# Designing an antibody Fv against a bacterial YhcG N-terminal domain-containing protein

Target sequence: MSNLNQLNGLFKDLSLIIEQGKKLVVSQVNSTLTLTYWEIGKRINIDVLQNQRAEYGKQIVVTVATQLVEKYGRSFSARNLHRMMQFAEEFPDFKIVTPLVAQLSWSHFLILFSVKNKSERMFYAKKFVESLWSKRKNGNKKIGKGI

Starting Fv, numbered sequentially along each chain: VH: QVQLQQSDAELVKPGASVKISCKASGYISTKDRIHWVKQKPEQGLEWIGYIKLGTGDTKYNEKFKGKATLTADKSSSTAYMQLNSLTSEDSAVYFCKMNAAGYWGQGTTLTVSS VL: DIVMTQSQKFMSTSLGNRVSVTCKASQNVHFHLAWFQQKPGQSPKTLIYSIRNRFSGVPDRFTGSGSGTDFTLTINNVQSEDLAEYFCQQVFSSPHTFGGGTKLEIK

A model of the two together, with the target as the first chain:
Amino acid sequence: MSNLNQLNGLFKDLSLIIEQGKKLVVSQVNSTLTLTYWEIGKRINIDVLQNQRAEYGKQIVVTVATQLVEKYGRSFSARNLHRMMQFAEEFPDFKIVTPLVAQLSWSHFLILFSVKNKSERMFYAKKFVESLWSKRKNGNKKIGKGI
Amino acid sequence: QVQLQQSDAELVKPGASVKISCKASGYISTKDRIHWVKQKPEQGLEWIGYIKLGTGDTKYNEKFKGKATLTADKSSSTAYMQLNSLTSEDSAVYFCKMNAAGYWGQGTTLTVSS
Amino acid sequence: DIVMTQSQKFMSTSLGNRVSVTCKASQNVHFHLAWFQQKPGQSPKTLIYSIRNRFSGVPDRFTGSGSGTDFTLTINNVQSEDLAEYFCQQVFSSPHTFGGGTKLEIK
Repeated sequence: MSNLNQLNGLFKDLSLIIEQGKKLVVSQVNSTLTLTYWEIGKRINIDVLQNQRAEYGKQIVVTVATQLVEKYGRSFSARNLHRMMQFAEEFPDFKIVTPLVAQLSWSHFLILFSVKNKSERMFYAKKFVESLWSKRKNGNKKIGKGI
Repeated sequence: QVQLQQSDAELVKPGASVKISCKASGYISTKDRIHWVKQKPEQGLEWIGYIKLGTGDTKYNEKFKGKATLTADKSSSTAYMQLNSLTSEDSAVYFCKMNAAGYWGQGTTLTVSS
Repeated sequence: DIVMTQSQKFMSTSLGNRVSVTCKASQNVHFHLAWFQQKPGQSPKTLIYSIRNRFSGVPDRFTGSGSGTDFTLTINNVQSEDLAEYFCQQVFSSPHTFGGGTKLEIK
């Protein structure tokens, strides 16, 4: 009787530890990848500005994307590099982007890029965070979607 | 090449305002940013903020909010910094700079004297 | 605010020598580190951006290195025109803070 109750309590506690660990790993991977995309976009934007020609900037992105895709895979296509560049342009301040990356997925940021007005974009970013918070309190949804 | 030409040195009284200009010429994009930097001999270099030439979007060092106001004229590729309620602590050389790491203007010396 | 520290305020060297100017950030600034040169009575000039990339017209005797929080500007084969003050700046997080500067003197 007491041994069975102890084993049931142990299993439940170990299960909680395992699930917390899984959730943390997924969250950290998603945040790290999204910040990596931000850094890539920021770095490419520097070179585009240094050359000061939009057409030349397009050639640089296509050229480097070809090499990156061969080495690291399709996540670094020219289209995705342009999205990363837009990410860094629209969210230029690390202090602002870091807490958002902790809460939002790459998919959320892709939606935010379609919003032209900066104040409106930040408003929708806040709404996404609030929506995810509401889903957490209701118990069943993952925080953001994966990349 | 990009060149930045700043307005001439200013001698002003305490409490007044001054507007310093920075005209960009050469290959300029709407995504270029003009940064402003203050230099006092004993305090080194201080970043004031930037303005994005194409949109007028600004970012300020919190220390300079209320002191500095950044504006731009797209048609002339000219950025402006207005300094308000001048005191002797505002006496410095003020530089503009193209982007985070680019060409620098020649500097504008501001002297606030009664 | 991210504090940028250049621990050596003055350095002295001879023509042809190699010198290293150091810069430490109080937090990780990733690659967002630039170096500037200011000669007496002149405006600053950009030397290095993104840790190791030379700005247009900068001689290849100027090199940047480091990562994260520890950065170095190396001047090889020091010339008389290298008499200047050297500043680092982080451009990672607002406010974009400068180091205190290092004055290079040539014996």

All structures and binding outcomes here are computed predictions, not measurements.

## CDR-H1 and CDR-L1

Trial 1 puts serine in place of VH Asp32, which grazes target Leu49 and Gln52. The mutation appears inconsequential for predicted binding, and the starting design remains the running best. Serine still grazes Leu49, suggesting that the acidic group contributes little.

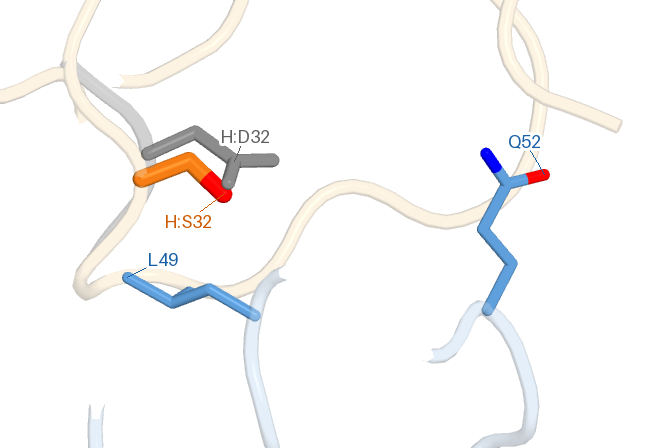
Serine (orange) in place of VH Asp32 (gray), with target Leu49 and Gln52 (blue). The close-ups each come from a single predicted structure, whose polar contacts are dashed; a bond that most other predictions lack is treated as absent in the text.

Trial 2 puts valine in place of VL Phe31, which lies against target Glu39 and Arg43, and phenylalanine in place of VL His32, which hydrogen-bonds to Glu39 and touches Lys42. Honestly, this mutant looks like an improvement in the model, and it becomes the running best. Valine only brushes Arg43, but the new ring spans Glu39, Lys42, Arg43 and Ile46, while VL Val91 gains a backbone hydrogen bond to Lys42. Charged side chains have nonpolar stems, which probably suit phenylalanine, although the two mutations are not separated here.

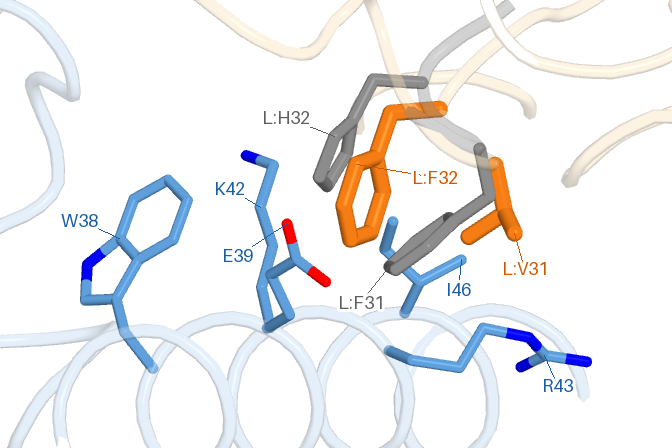
Valine and phenylalanine in place of VL Phe31 and His32, with target Trp38, Glu39, Lys42, Arg43 and Ile46.

## Around target Ile46

In trial 3, consider lysine in place of VL Tyr49, a framework residue resting against target Ile46 and Gln50. It tends to worsen predicted binding and is dropped. The variant cannot be placed reliably, perhaps because a thin, flexible chain covers this surface less well than a flat group.

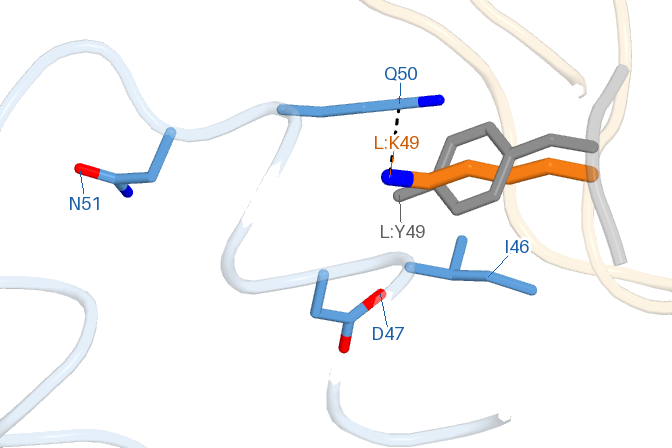
Lysine in place of VL Tyr49, with target Ile46, Asp47, Gln50 and Asn51.

Trial 4 puts glutamate in place of VH Asn99, which contacts target Leu49, and methionine in place of VL Phe32, which spans Glu39, Lys42, Arg43 and Ile46. This binder is predicted to engage the target far less tightly than the running best does, and is discarded. Its position is uncertain; either a charge beside leucine or the loss of the ring could be responsible.

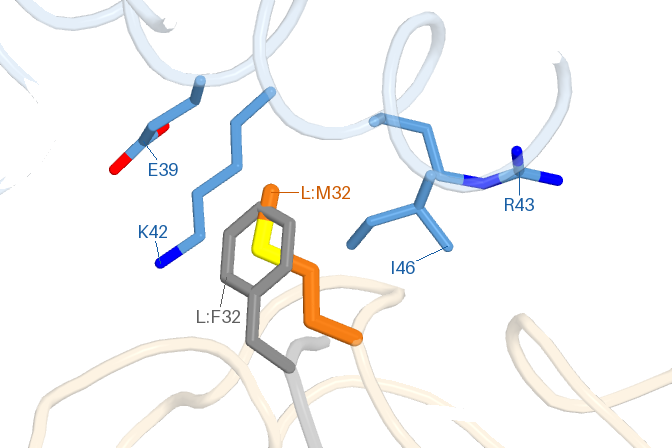
Methionine in place of VL Phe32, with target Glu39, Lys42, Arg43 and Ile46.

Trial 5 puts proline in place of VH Asp32 and tyrosine in place of VH Gly102, residues that skim target Leu49 and Gln50, respectively. It also puts serine in place of VL His30, which hydrogen-bonds to Glu39, and glycine in place of the broadly contacting VL Phe32. The combination appears highly detrimental to predicted binding and is dropped. No dependable arrangement emerges. Stripping CDR-L1 of contact surface is a plausible cause, but the VH mutations could also alter loop shape.

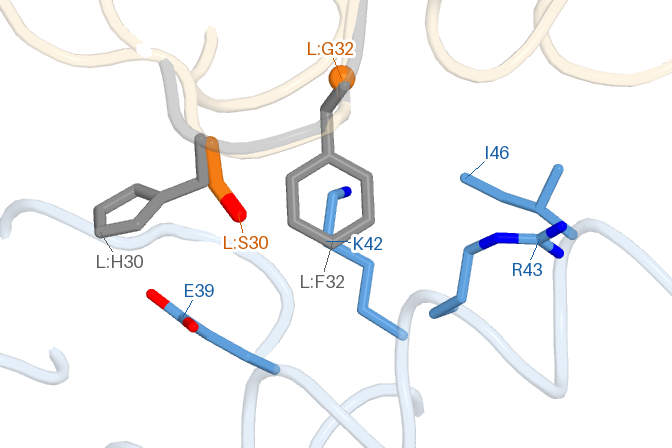
Serine and glycine in place of VL His30 and Phe32, overlaid on the earlier design's pose, with target Glu39, Lys42, Arg43 and Ile46.

## CDR-L3 and the surrounding loops

Trial 6 puts isoleucine in place of VL Phe92, which sits against target Trp38 and Phe94. The mutant looks like a large improvement in the model and becomes the running best. Isoleucine keeps both contacts and adds a backbone-to-backbone hydrogen bond with Phe94, while the backbone of VL Ser94 gains a bond to Asp93. The smaller, branched side chain probably lets CDR-L3 settle against this target loop.

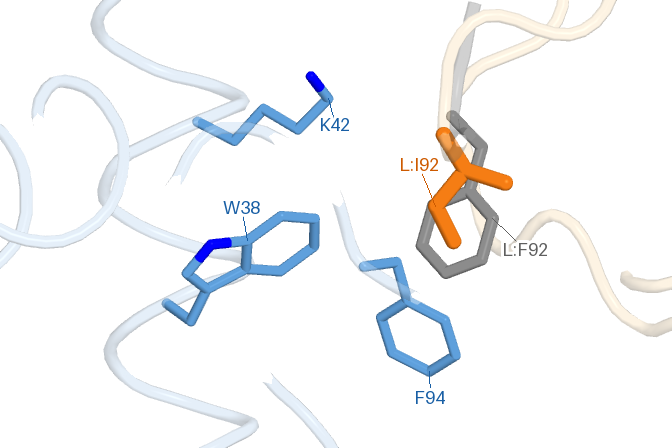
Isoleucine in place of VL Phe92, with target Trp38, Lys42 and Phe94.

In trial 7, consider arginine in place of VH Lys31, which grazes target Leu49, and isoleucine in place of VL Val91, whose backbone bonds to Lys42. The pair tends to leave predicted binding alone and is not kept. Arginine only brushes Leu49 and Glu89, and the Lys42 bond survives, as expected of a backbone interaction.

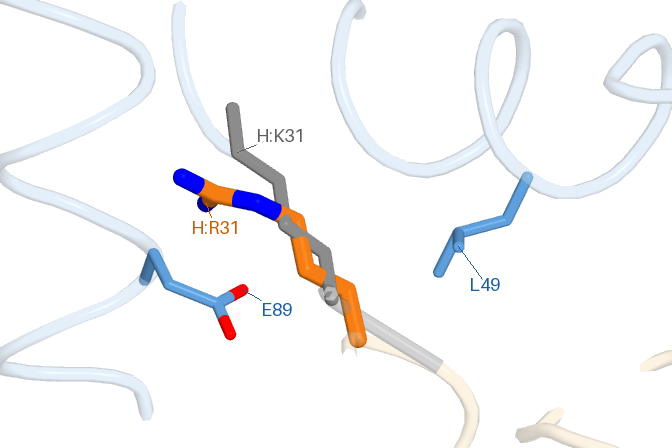
Arginine in place of VH Lys31, with target Leu49 and Glu89.

Trial 8 puts phenylalanine in place of VH Ala101, whose backbone bonds to target Gln50, and tryptophan in place of VL Tyr49, beside Ile46 and Gln50. This binder is predicted to engage about as tightly as the running best, which stands. Phenylalanine adds contact with Ile46, and tryptophan extends to Arg43 and Asp47, but VL Asn53 loses its hydrogen bond to Arg43. Gains and losses may cancel.

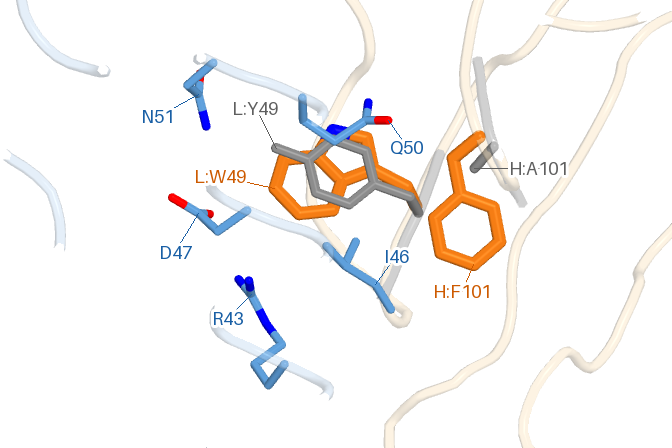
Phenylalanine in place of VH Ala101 and tryptophan in place of VL Tyr49, with target Arg43, Ile46, Asp47, Gln50 and Asn51.

Trial 9 puts alanine in place of VH Tyr50, which skims target Pro92, and valine in place of VL Phe32, the ring spanning Glu39, Lys42, Arg43 and Ile46. The pair appears highly detrimental to predicted binding and is discarded. Alanine makes no lasting contact, valine reaches only Lys42, and the VL Val91 backbone bond disappears. Valine is probably too short for this patch, though losing the tyrosine may also matter.

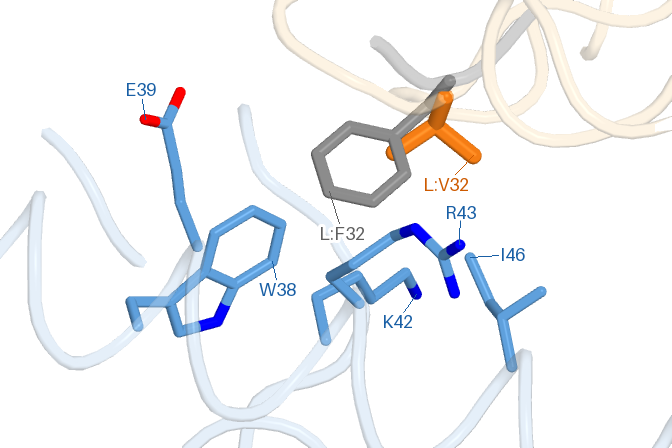
Valine in place of VL Phe32, with target Trp38, Glu39, Lys42, Arg43 and Ile46.

Trial 10 puts arginine in place of VH Lys31 and glycine in place of VH Asp32, both marginal neighbours of target Leu49. It adds valine in place of VH Lys52, which forms a salt bridge with Glu89, and leucine in place of VL Ile92, against Trp38 and Phe94. Honestly, this mutant looks like a long step backward in the model, and it is dropped. It has no reliable placement. Valine cannot form the salt bridge, and leucine branches differently from isoleucine, but no single cause is established.

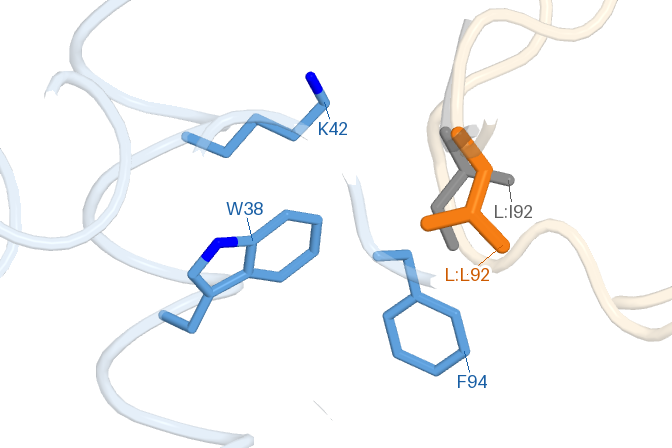
Leucine in place of VL Ile92, overlaid on the earlier design's pose, with target Trp38, Lys42 and Phe94.

## Around target Glu39, Gln50 and Lys95

In trial 11, consider phenylalanine in place of VL Val31, which grazes target Glu39 and Arg43. This reversion tends to leave predicted binding alone and is not kept. The ring rests against Arg43, while VL Asn53 loses its bond there. Since either residue serves at position 31, the gain in trial 2 probably comes from VL Phe32.

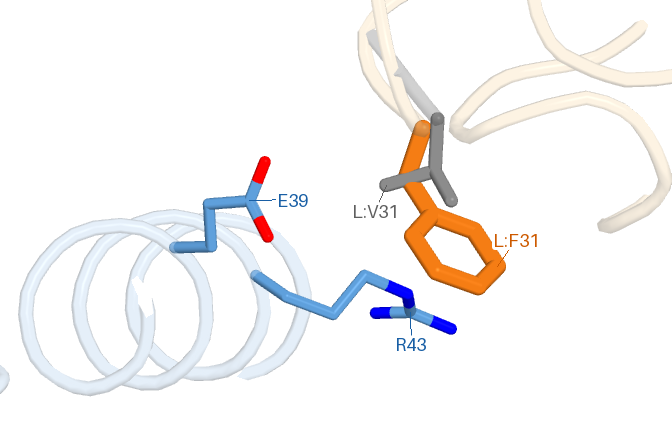
Phenylalanine in place of VL Val31, with target Glu39 and Arg43.

Trial 12 puts methionine in place of VH Lys31, near target Leu49, and asparagine in place of VL Phe55, against Gln50. It adds isoleucine in place of VL Ser94, whose backbone bonds to Asp93 and Lys95, and tryptophan in place of VL Pro95, which skims Lys95. This binder is predicted to engage far less tightly than the running best does, and is discarded. How it would sit is unclear. Added bulk and the loss of proline may distort CDR-L3, though the other mutations could contribute.

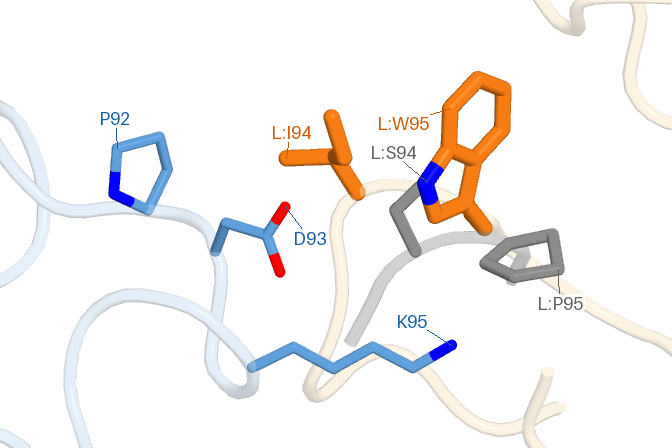
Isoleucine and tryptophan in place of VL Ser94 and Pro95, with target Pro92, Asp93 and Lys95.

Trial 13 puts phenylalanine in place of VH Gly102, which only brushes target Gln50. The mutation appears inconsequential for predicted binding and is not kept. The ring meets Ile46 and Gln50, but VH Ala101 loses its backbone bond to Gln50, among other shifts, suggesting an even trade.

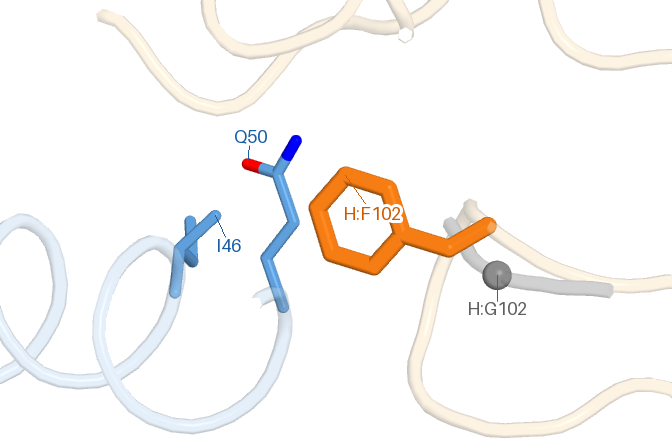
Phenylalanine in place of VH Gly102, with target Ile46 and Gln50.

Trial 14 puts asparagine in place of VH Asp32, near target Leu49 and Gln52, and arginine in place of VL Tyr49, against Ile46 and Gln50. The mutant looks like a wash in the model, so the running best stands. Asparagine stays marginal, while arginine covers Ile46, forms a salt bridge with Asp47 and hydrogen-bonds to Gln50. Positive charge alone therefore seems not to explain lysine's result; arginine's flat tip may better replace a ring.

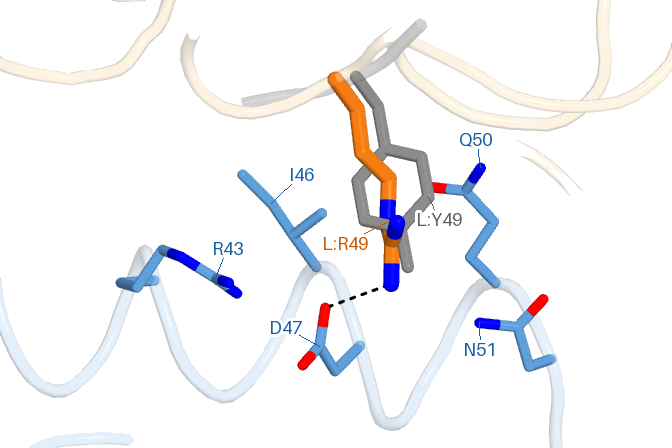
Arginine in place of VL Tyr49, with target Arg43, Ile46, Asp47, Gln50 and Asn51.

In trial 15, consider arginine in place of VL His30, which hydrogen-bonds to target Glu39 and touches Phe94. With it come arginine in place of VH Lys31, near Leu49; phenylalanine in place of VL Val31, near Glu39 and Arg43; and isoleucine in place of VL Val91, backbone-bonded to Lys42. The set tends to improve predicted binding and becomes the running best. VL Arg30 forms a salt bridge with Glu39, VH Arg31 hydrogen-bonds to Asn45, VL Phe31 meets Arg43, and the Lys42 bond persists. The companion mutations made little difference in trials 7 and 11, which points to the salt bridge, although VL Arg30 is never tested alone.

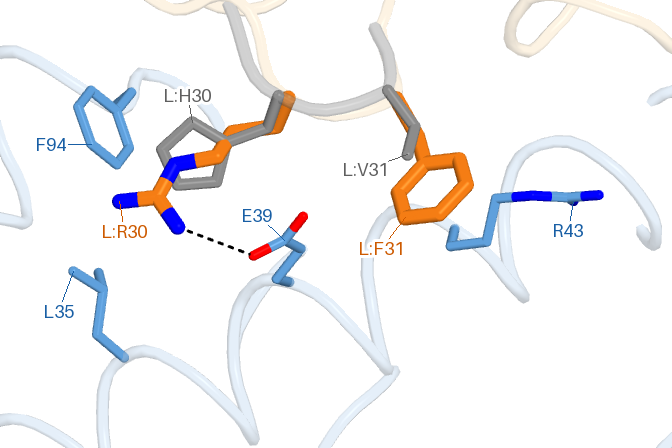
Arginine and phenylalanine in place of VL His30 and Val31, with target Leu35, Glu39, Arg43 and Phe94.

## What the target wants from a binder

The best design overall comes from trial 15. It is predicted to bind far better than the start, with moderate confidence in the modelled interface.

Final Fv: VH: QVQLQQSDAELVKPGASVKISCKASGYISTRDRIHWVKQKPEQGLEWIGYIKLGTGDTKYNEKFKGKATLTADKSSSTAYMQLNSLTSEDSAVYFCKMNAAGYWGQGTTLTVSS VL: DIVMTQSQKFMSTSLGNRVSVTCKASQNVRFFLAWFQQKPGQSPKTLIYSIRNRFSGVPDRFTGSGSGTDFTLTINNVQSEDLAEYFCQQIISSPHTFGGGTKLEIK

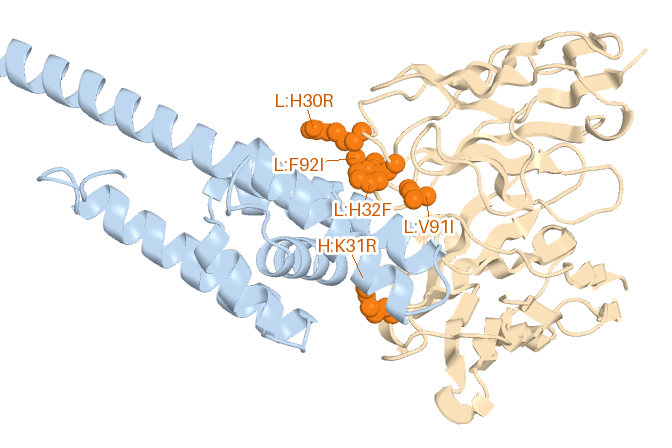
The final complex, with the target pale blue, the binder pale orange and side chains that differ from the start as orange spheres.

The predictions favor a compact, branched hydrophobic residue, isoleucine, at VL 92, against target Trp38 and Phe94, with the CDR-L3 backbone bonded to the adjoining loop. They favor phenylalanine at VL 32, across Glu39, Lys42, Arg43 and Ile46. Positive side chains appear to suit the target's glutamates: VL Arg30 pairs with Glu39, and VH Arg33 and Lys52 with Glu89. VL 49 seems to need a flat group over Ile46 and Gln50, while VL 31 and VH 32 tolerate some variation.

The predictions argue against lysine at VL 49 and find no net gain from larger rings around Ile46. They also caution against removing the VL Phe32 ring, removing the VH Lys52 charge or crowding VL 94 and 95, although each of these is tested only alongside other mutations.